Scientist: The starting design is a 72-residue minibinder against dihydrodipicolinate reductase from Gemmobacter, possibly just one domain of it.

Target: MRIVRHATRPALTALVALLPGAAWAEDRPALSAEAFEALTEGRIMDHFEAGGRYGAEEYLPGRRVIWQDAEGCMTGRWFEAGGLICFVYDGQEGSWCWTYHPDAEGLTARLDGDPAARPILLRPSALPLSCPQESPLS

Starting design: QRPITAREIYDELLEIRREVFRESGGGLSVHDFQLLIRKLVKAFARGELTAEEVLEQFRRQVEAFERAARAQ

Modelled complex:
């Protein structure tokens, strides 16, 4: 008389957490140059990396900018190239190109649109830039 | 055999930066790299560093950034 051994497996109730499709980790579309211009012109945006503010940019009419960081202020401009929004600064070689994505509090910037780069968070500033001006503007 | 330009140095450093970021998985500061590239390209344009010296200093600083990121 052969006894059949039943392997009893413990019932593993897998609670499958149903995530909404991409809703919790949505990548909002990158802004066009026109949409970026409409959202930024006339504003100052503080820039944060990893929760630390490291500078601010003022967006002026005509796609002109003033950047301020710990080393001081720089004038420049931006333009669209290759689906990116690119910045050049007076007295510096090259350009810095980004994608910009709306978020709940402002914009998320990606260097070169690169997902491997840390996001830069842009947040509206209520204060003017603190650029040194020891004499009247010429 | 024309001399390499400051723009060509900039473009090469930015390409190396892209590769480094891809390999790091996002552990490196964008702002630190912007400052480093800005500094080195300026030094090249002023004749203070050769192209070879820029690349060597960039490599060394990237290694330092990678070490600092691992220590955190």
């Amino acid at each position: 008389m052969r006894i059949v051994r039943h392997a009893t497996r413990p019932a593993l109730t897998a609670l499958v957490a149903l995530l909404p499709g991409a809703a919790w980790a949505e990548d909002r579309p990158a802004l066009s140059a026109e949409a970026f211009e409409a959202l930024t012109e006339g504003r100052i945006m503080d820039h944060f990396e990893a929760g630390g503010r490291y500078g601010a940019e003022e967006y002026l009419p005509g796609r002109r900018v003033i950047w301020q960081d710990a080393e001081g202020c720089m004038t420049g401009r931006w333009f669209e190239a290759g689906g990116l929004i690119c910045f050049v600064y007076d007295g510096q070689e090259g350009s810095w190109c980004w994608t910009y994505h709306p978020d709940a509090e402002g914009l998320t910037a990606r260097l070169d649109g690169d997902p491997a780069a840390r996001p830069i968070l842009l947040r509206p500033s209520a204060l003017p830039l603190s650029c040194p001006q020891e004499s009247p503007l010429s | 055999q024309r001399p390499i330009t400051a723009r060509e140095i900039y473009d090469e450093l930015l390409e190396i930066r892209r590769e480094v970021f891809r390999e790091s998985g996002g552990g490196l500061s964008v702002h630190d790299f912007q400052l480093l590239i800005r500094k080195l390209v300026k030094a090249f344009a002023r004749g203070e560093l050769t192209a070879e010296e820029v690349l060597e200093q960039f490599r060394r600083q990237v290694e330092a950034f990678e070490r600092a990121a691992r220590a955190q």

How does it sit?

Colleague: Every structure and binding outcome here is predicted, with nothing measured. Two binder helices flank the target's Trp96. The first runs from the target loop around Glu93 toward Leu111 and Asp112. The second reaches Trp98, Tyr54 and the acidic Glu49, Asp69 and Glu71, while the connecting loop meets Arg118.

Scientist: In the first helix, Arg18 forms a salt bridge with the target's Asp112. What does Arg18 to Ile do?

Colleague: Predicted affinity falls sharply. No reliable binding pose emerges, so the new contacts are unknown. Isoleucine cannot pair with a carboxylate, which suggests that this charge pair matters.

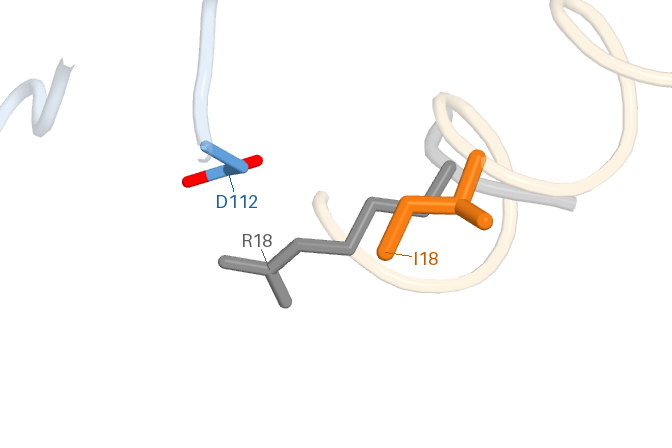
Arg18 to Ile, overlaid on the earlier pose near Asp112, with the old side chain gray, the new one orange and target residues blue. Throughout, dashed lines are the polar contacts of just the one model drawn; the discussion ignores those that don't recur across predictions.

Scientist: His31, in the second helix, rests on the target's Tyr54, and its backbone hydrogen-bonds to Glu49. What about His31 to Ile?

Colleague: That variant is predicted to bind worse. Isoleucine keeps both contacts and also packs against Glu49, but the binder's Arg7 and Arg38 lose touch with Gly94 and Met74, respectively. Its shape may seat the helices less well.

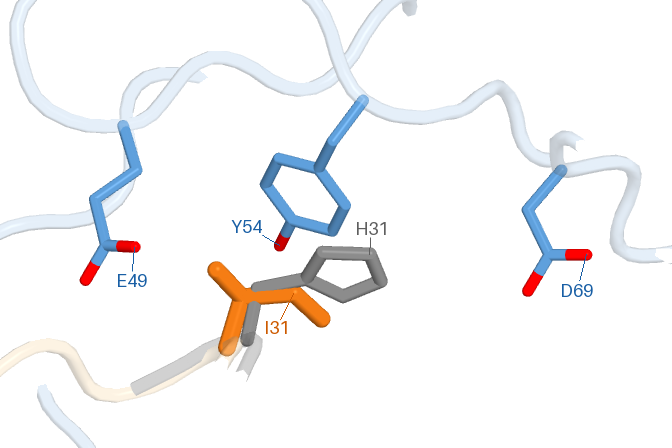
His31 to Ile, with the target's Glu49, Tyr54 and Asp69.

Scientist: Tyr10 lies against the target's Gly94 and Trp96 and hydrogen-bonds to the Ser95 backbone, while Ala45 has no lasting contact. Suppose we combine Tyr10 to Phe with Ala45 to Lys?

Colleague: Predicted affinity rises, and this becomes the working design. Phe10 gives up the hydrogen bond but packs along Glu93 to Trp96, and Lys45 forms a salt bridge with Glu93. Either could outweigh the loss of the binder's Arg17 bridge to Asp112, and this variant alone cannot separate them.

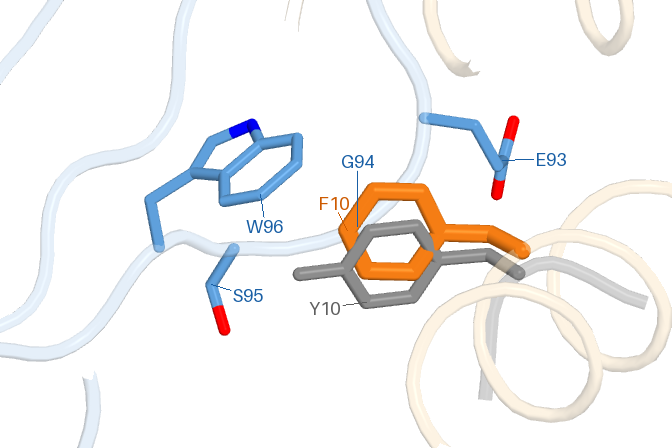
Tyr10 to Phe, beside the target's Glu93, Gly94, Ser95 and Trp96.

Scientist: Leu28, in the binder's loop, only grazes the target's Arg118. And Leu28 to Trp?

Colleague: Predicted affinity hardly moves, so leucine stays. Tryptophan merely brushes Glu49 and Arg118, apparently finding no surface to bury its ring against.

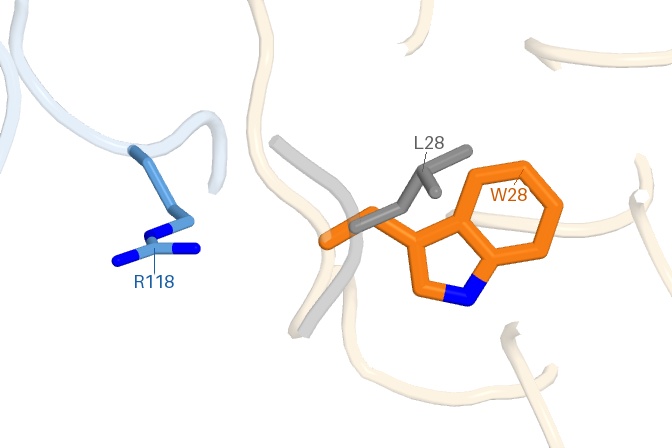
Leu28 to Trp, near the target's Arg118.

Scientist: Back to His31, with its contacts to Glu49 and Tyr54. How does His31 to Val fare?

Colleague: It is expected to be a stronger binder and is carried forward. Valine packs on both target residues. Elsewhere, the binder's Arg17 regains Asp112 and Val30 regains Leu111, though Phe21 leaves Ala116 and Ala117. Valine is one carbon smaller than isoleucine, so the spot may suit a compact nonpolar group.

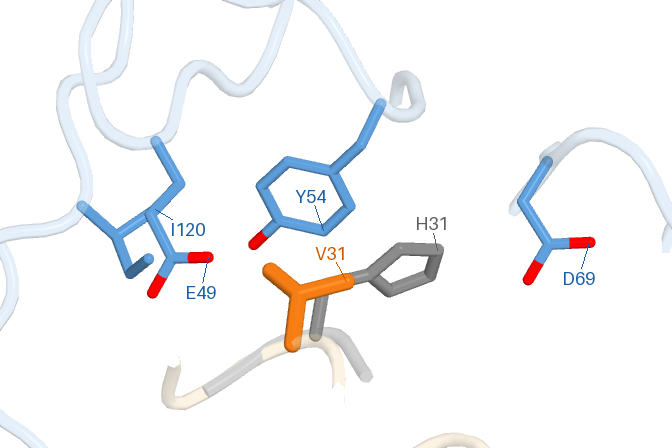
His31 to Val, among the target's Glu49, Tyr54, Asp69 and Ile120.

Scientist: The backbone of Gly27, in the loop, hydrogen-bonds to the target's Arg118. What happens with Gly27 to Arg?

Colleague: The variant is predicted to bind about as well, and glycine remains. The backbone bond persists and neighboring Gly26 gains one to the target's Ala116, but the arginine side chain finds no partner.

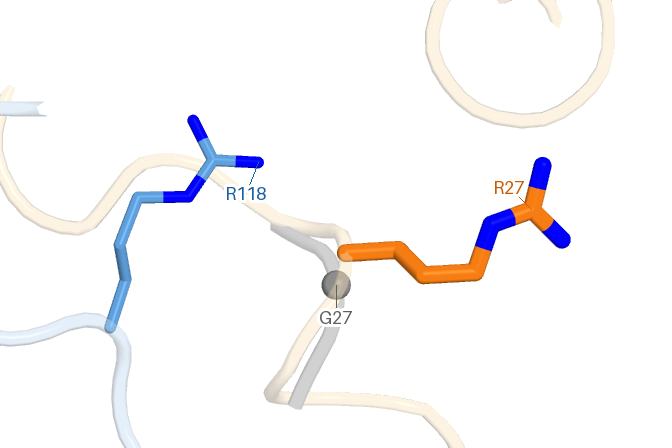
Gly27 to Arg, next to the target's Arg118.

Scientist: Phe10 now covers the target's Glu93, Gly94 and Trp96. What about Phe10 to Trp?

Colleague: Predicted affinity is essentially unchanged, so Phe10 is kept. Tryptophan trades Glu93 for Gln92 and hydrogen-bonds to the Ser95 backbone. Tyrosine made such a bond too, so a ring on this loop seems to matter more than that bond.

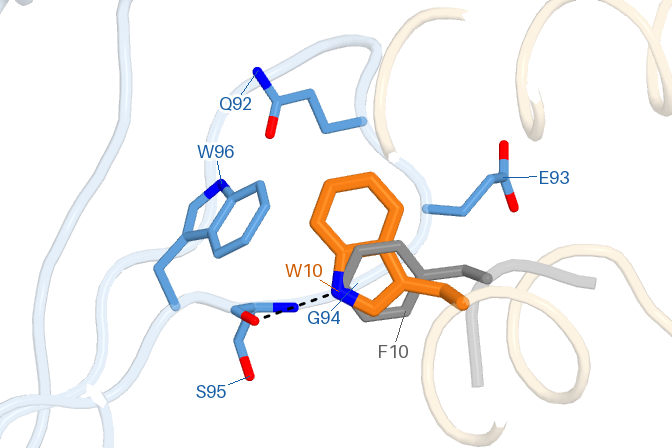
Phe10 to Trp, along the target's Gln92 to Trp96.

Scientist: Phe21, in the first helix, has no persistent contact at this stage. Does Phe21 to Ile change anything?

Colleague: It is expected to leave affinity about level and is not adopted. Isoleucine touches the target's Ala117, and the binder's Gly26 bonds to Ala116 and Arg118, but these peripheral contacts apparently add little.

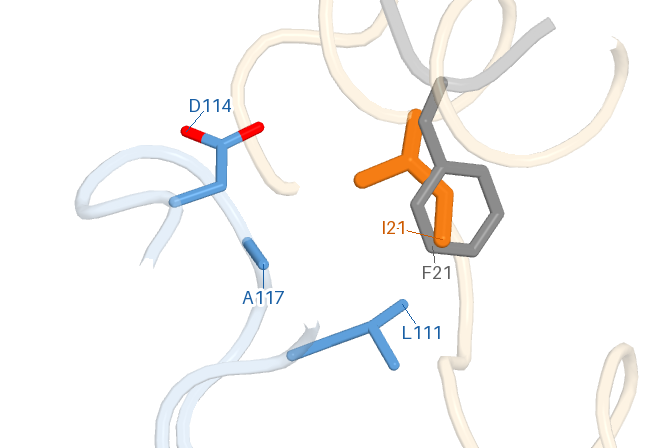
Phe21 to Ile, with the target's Leu111, Asp114 and Ala117.

Scientist: Take Phe10 to Leu together with Arg18 to Lys. The ring lies on Glu93, Gly94 and Trp96, and the arginine pairs with Asp112.

Colleague: That pair is expected to reduce affinity. Leu10 holds only Glu93, and Lys18 scarcely reaches Asp112. Leucine lacks the broad flat face and lysine is shorter than arginine, so either or both could be responsible.

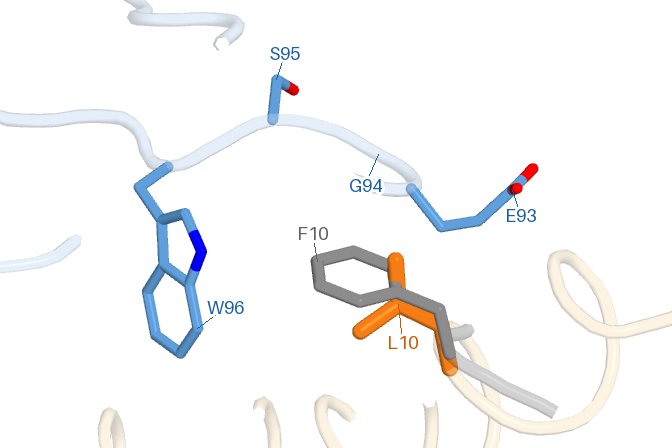
Phe10 to Leu, beside the target's Glu93, Gly94, Ser95 and Trp96.

Scientist: Arg17, in the first helix, packs on the target's Leu111 and also bridges to Asp112. What of Arg17 to Met?

Colleague: This is predicted to bind better and becomes the working design. Methionine forfeits the salt bridge but touches both Trp96 and Leu111. A flexible nonpolar chain probably suits that hydrophobic patch, while the binder's Arg18 still satisfies Asp112.

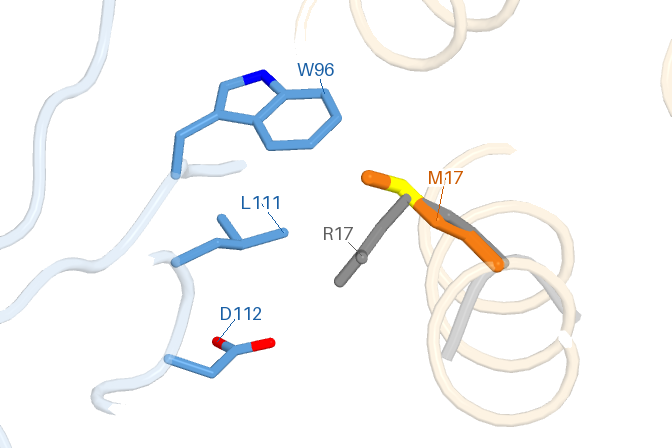
Arg17 to Met, with the target's Trp96, Leu111 and Asp112.

Scientist: Ser29, in the loop, hydrogen-bonds to the target's Glu49, and Leu35, in the second helix, skims Asp69 and Glu71. What about Ser29 to Pro with Leu35 to Tyr?

Colleague: Predicted affinity falls steeply, and no dependable pose is found. Proline cannot donate a hydrogen bond and constrains the backbone, while tyrosine might crowd the acidic residues. Neither mutation can be singled out.

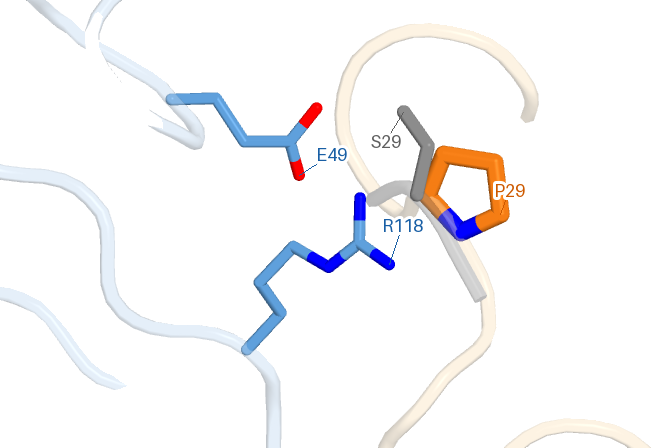
Ser29 to Pro, overlaid on the earlier pose near the target's Glu49 and Arg118.

Scientist: Leu14, in the first helix, sits against the target's Trp96. And Leu14 to Met?

Colleague: Predicted affinity holds steady, and Leu14 stays. Methionine packs on the same ring, so either nonpolar chain seems to serve.

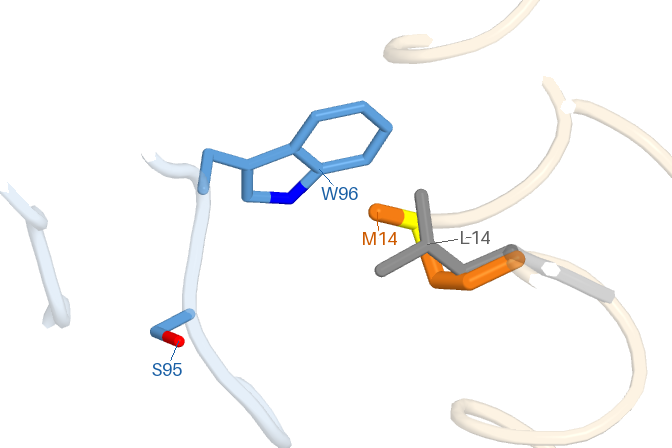
Leu14 to Met, by the target's Ser95 and Trp96.

Scientist: Ala6 touches the target's Glu93, and Gln34, in the second helix, lies on Trp96 and Trp98. How do Ala6 to Tyr and Gln34 to Ile do together?

Colleague: The variant is expected to be a much weaker binder. Both new residues keep those partners, yet the binder's Phe10 loses Glu93, Met17 loses Trp96 and Arg38 loses Gln92. Added bulk or branching may disturb the surrounding fit, though the contacts don't reveal which mutation matters.

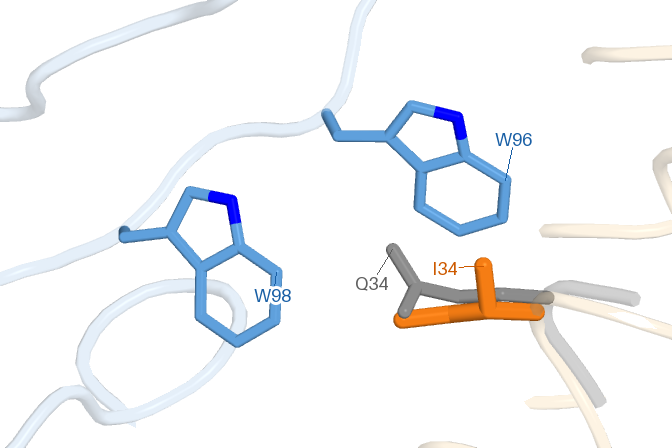
Gln34 to Ile, against the target's Trp96 and Trp98.

Scientist: Phe10 spans Glu93, Gly94 and Trp96, and Val41, in the second helix, also meets Glu93. What follows from Phe10 to Lys plus Val41 to His?

Colleague: Predicted affinity falls a long way. Both new residues hydrogen-bond to Glu93, but position 10 no longer covers Gly94 or Trp96, and the binder's Ala6, Arg7 and Gln34 each lose a contact. The polar bonds probably cannot replace that packing, though the two effects are entangled.

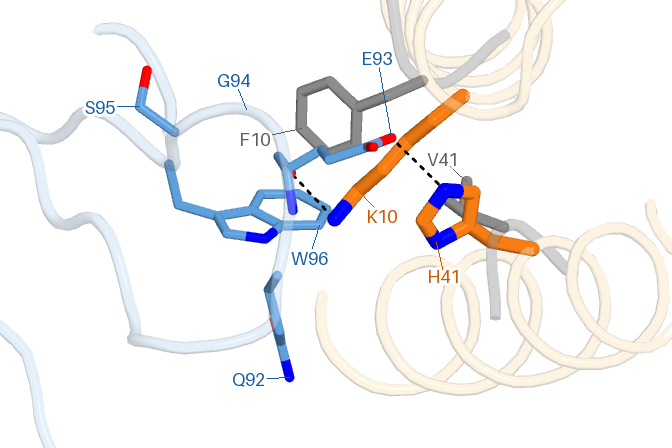
Phe10 to Lys and Val41 to His, with the target's Gln92 to Trp96.

Scientist: Lys45, in the second helix, packs on the target's Glu93 and forms a salt bridge with it. What does Lys45 to Ala do?

Colleague: It is predicted to bind about the same, and the working design keeps lysine. Alanine makes no stable contact, so that bridge appears dispensable. This points to Phe10 as the likelier source of their joint gain, although the design has changed since.

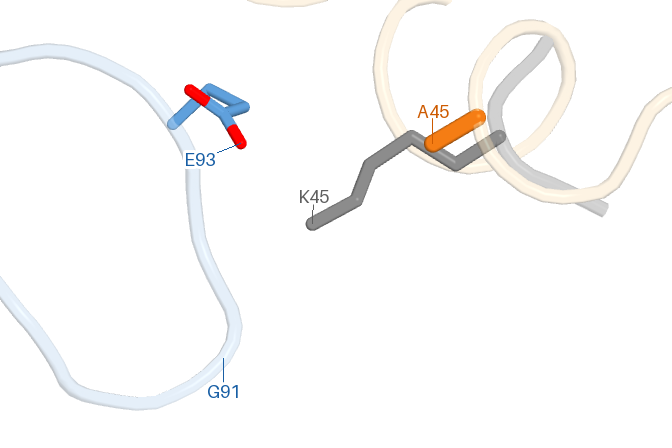
Lys45 to Ala, near the target's Gly91 and Glu93.

Scientist: Arg7 leans on the target's Gly94, and Val31 packs on Glu49 and Tyr54, with a backbone bond to Glu49. What about Arg7 to Gln with Val31 to Pro?

Colleague: It is predicted to bind far worse. The pose shifts, neither new residue holds a contact, and the binder's Val30 loses its own bond to Glu49. Proline has no backbone hydrogen to donate, making it a plausible cause, but Gln7 may contribute.

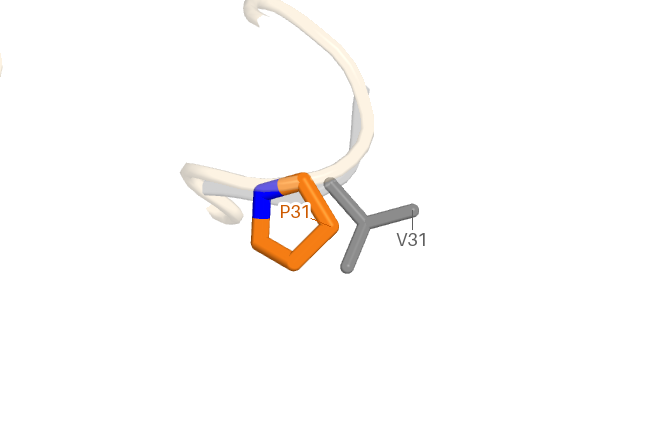
Val31 to Pro, with the old binder overlaid on the new pose and no target residue close enough to draw.

Scientist: Which design comes out best overall?

Colleague: The one carrying Tyr10 to Phe, Arg17 to Met, His31 to Val and Ala45 to Lys. It is predicted to bind far better than the start, with a confidently modelled interface.

Final design: QRPITAREIFDELLEIMREVFRESGGGLSVVDFQLLIRKLVKAFKRGELTAEEVLEQFRRQVEAFERAARAQ

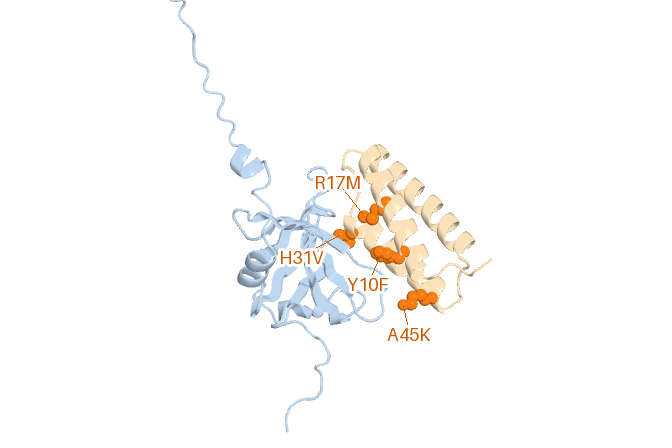
The final complex, with the target pale blue, the binder pale orange and the changed side chains as orange spheres.

Scientist: So what does this target want from a binder?

Colleague: The predictions favor covering its Trp96, Trp98 and Leu111 with mostly nonpolar side chains. That means Phe or Trp at binder position 10, Leu or Met at 14 and Met at 17, alongside the unchanged Val30, Gln34 and Ile37. Position 31 does best with a compact valine against the target's Tyr54.

Around that patch, they favor Arg18 paired with the target's Asp112, and the binder's Ser29 and the backbone at 30 and 31 bonded to Glu49. The binder's Arg38 bridges Asp69 and Glu71, though it is never varied. The substitutions at 21, 27 and 28, and the removal of Lys45, make little predicted difference.

The predictions argue against isoleucine at 18 or 31. With less certainty, since these come from paired mutations, they also disfavor losing the ring at 10, lysine at 18, proline at 29 or 31, and tyrosine at 6 together with isoleucine at 34.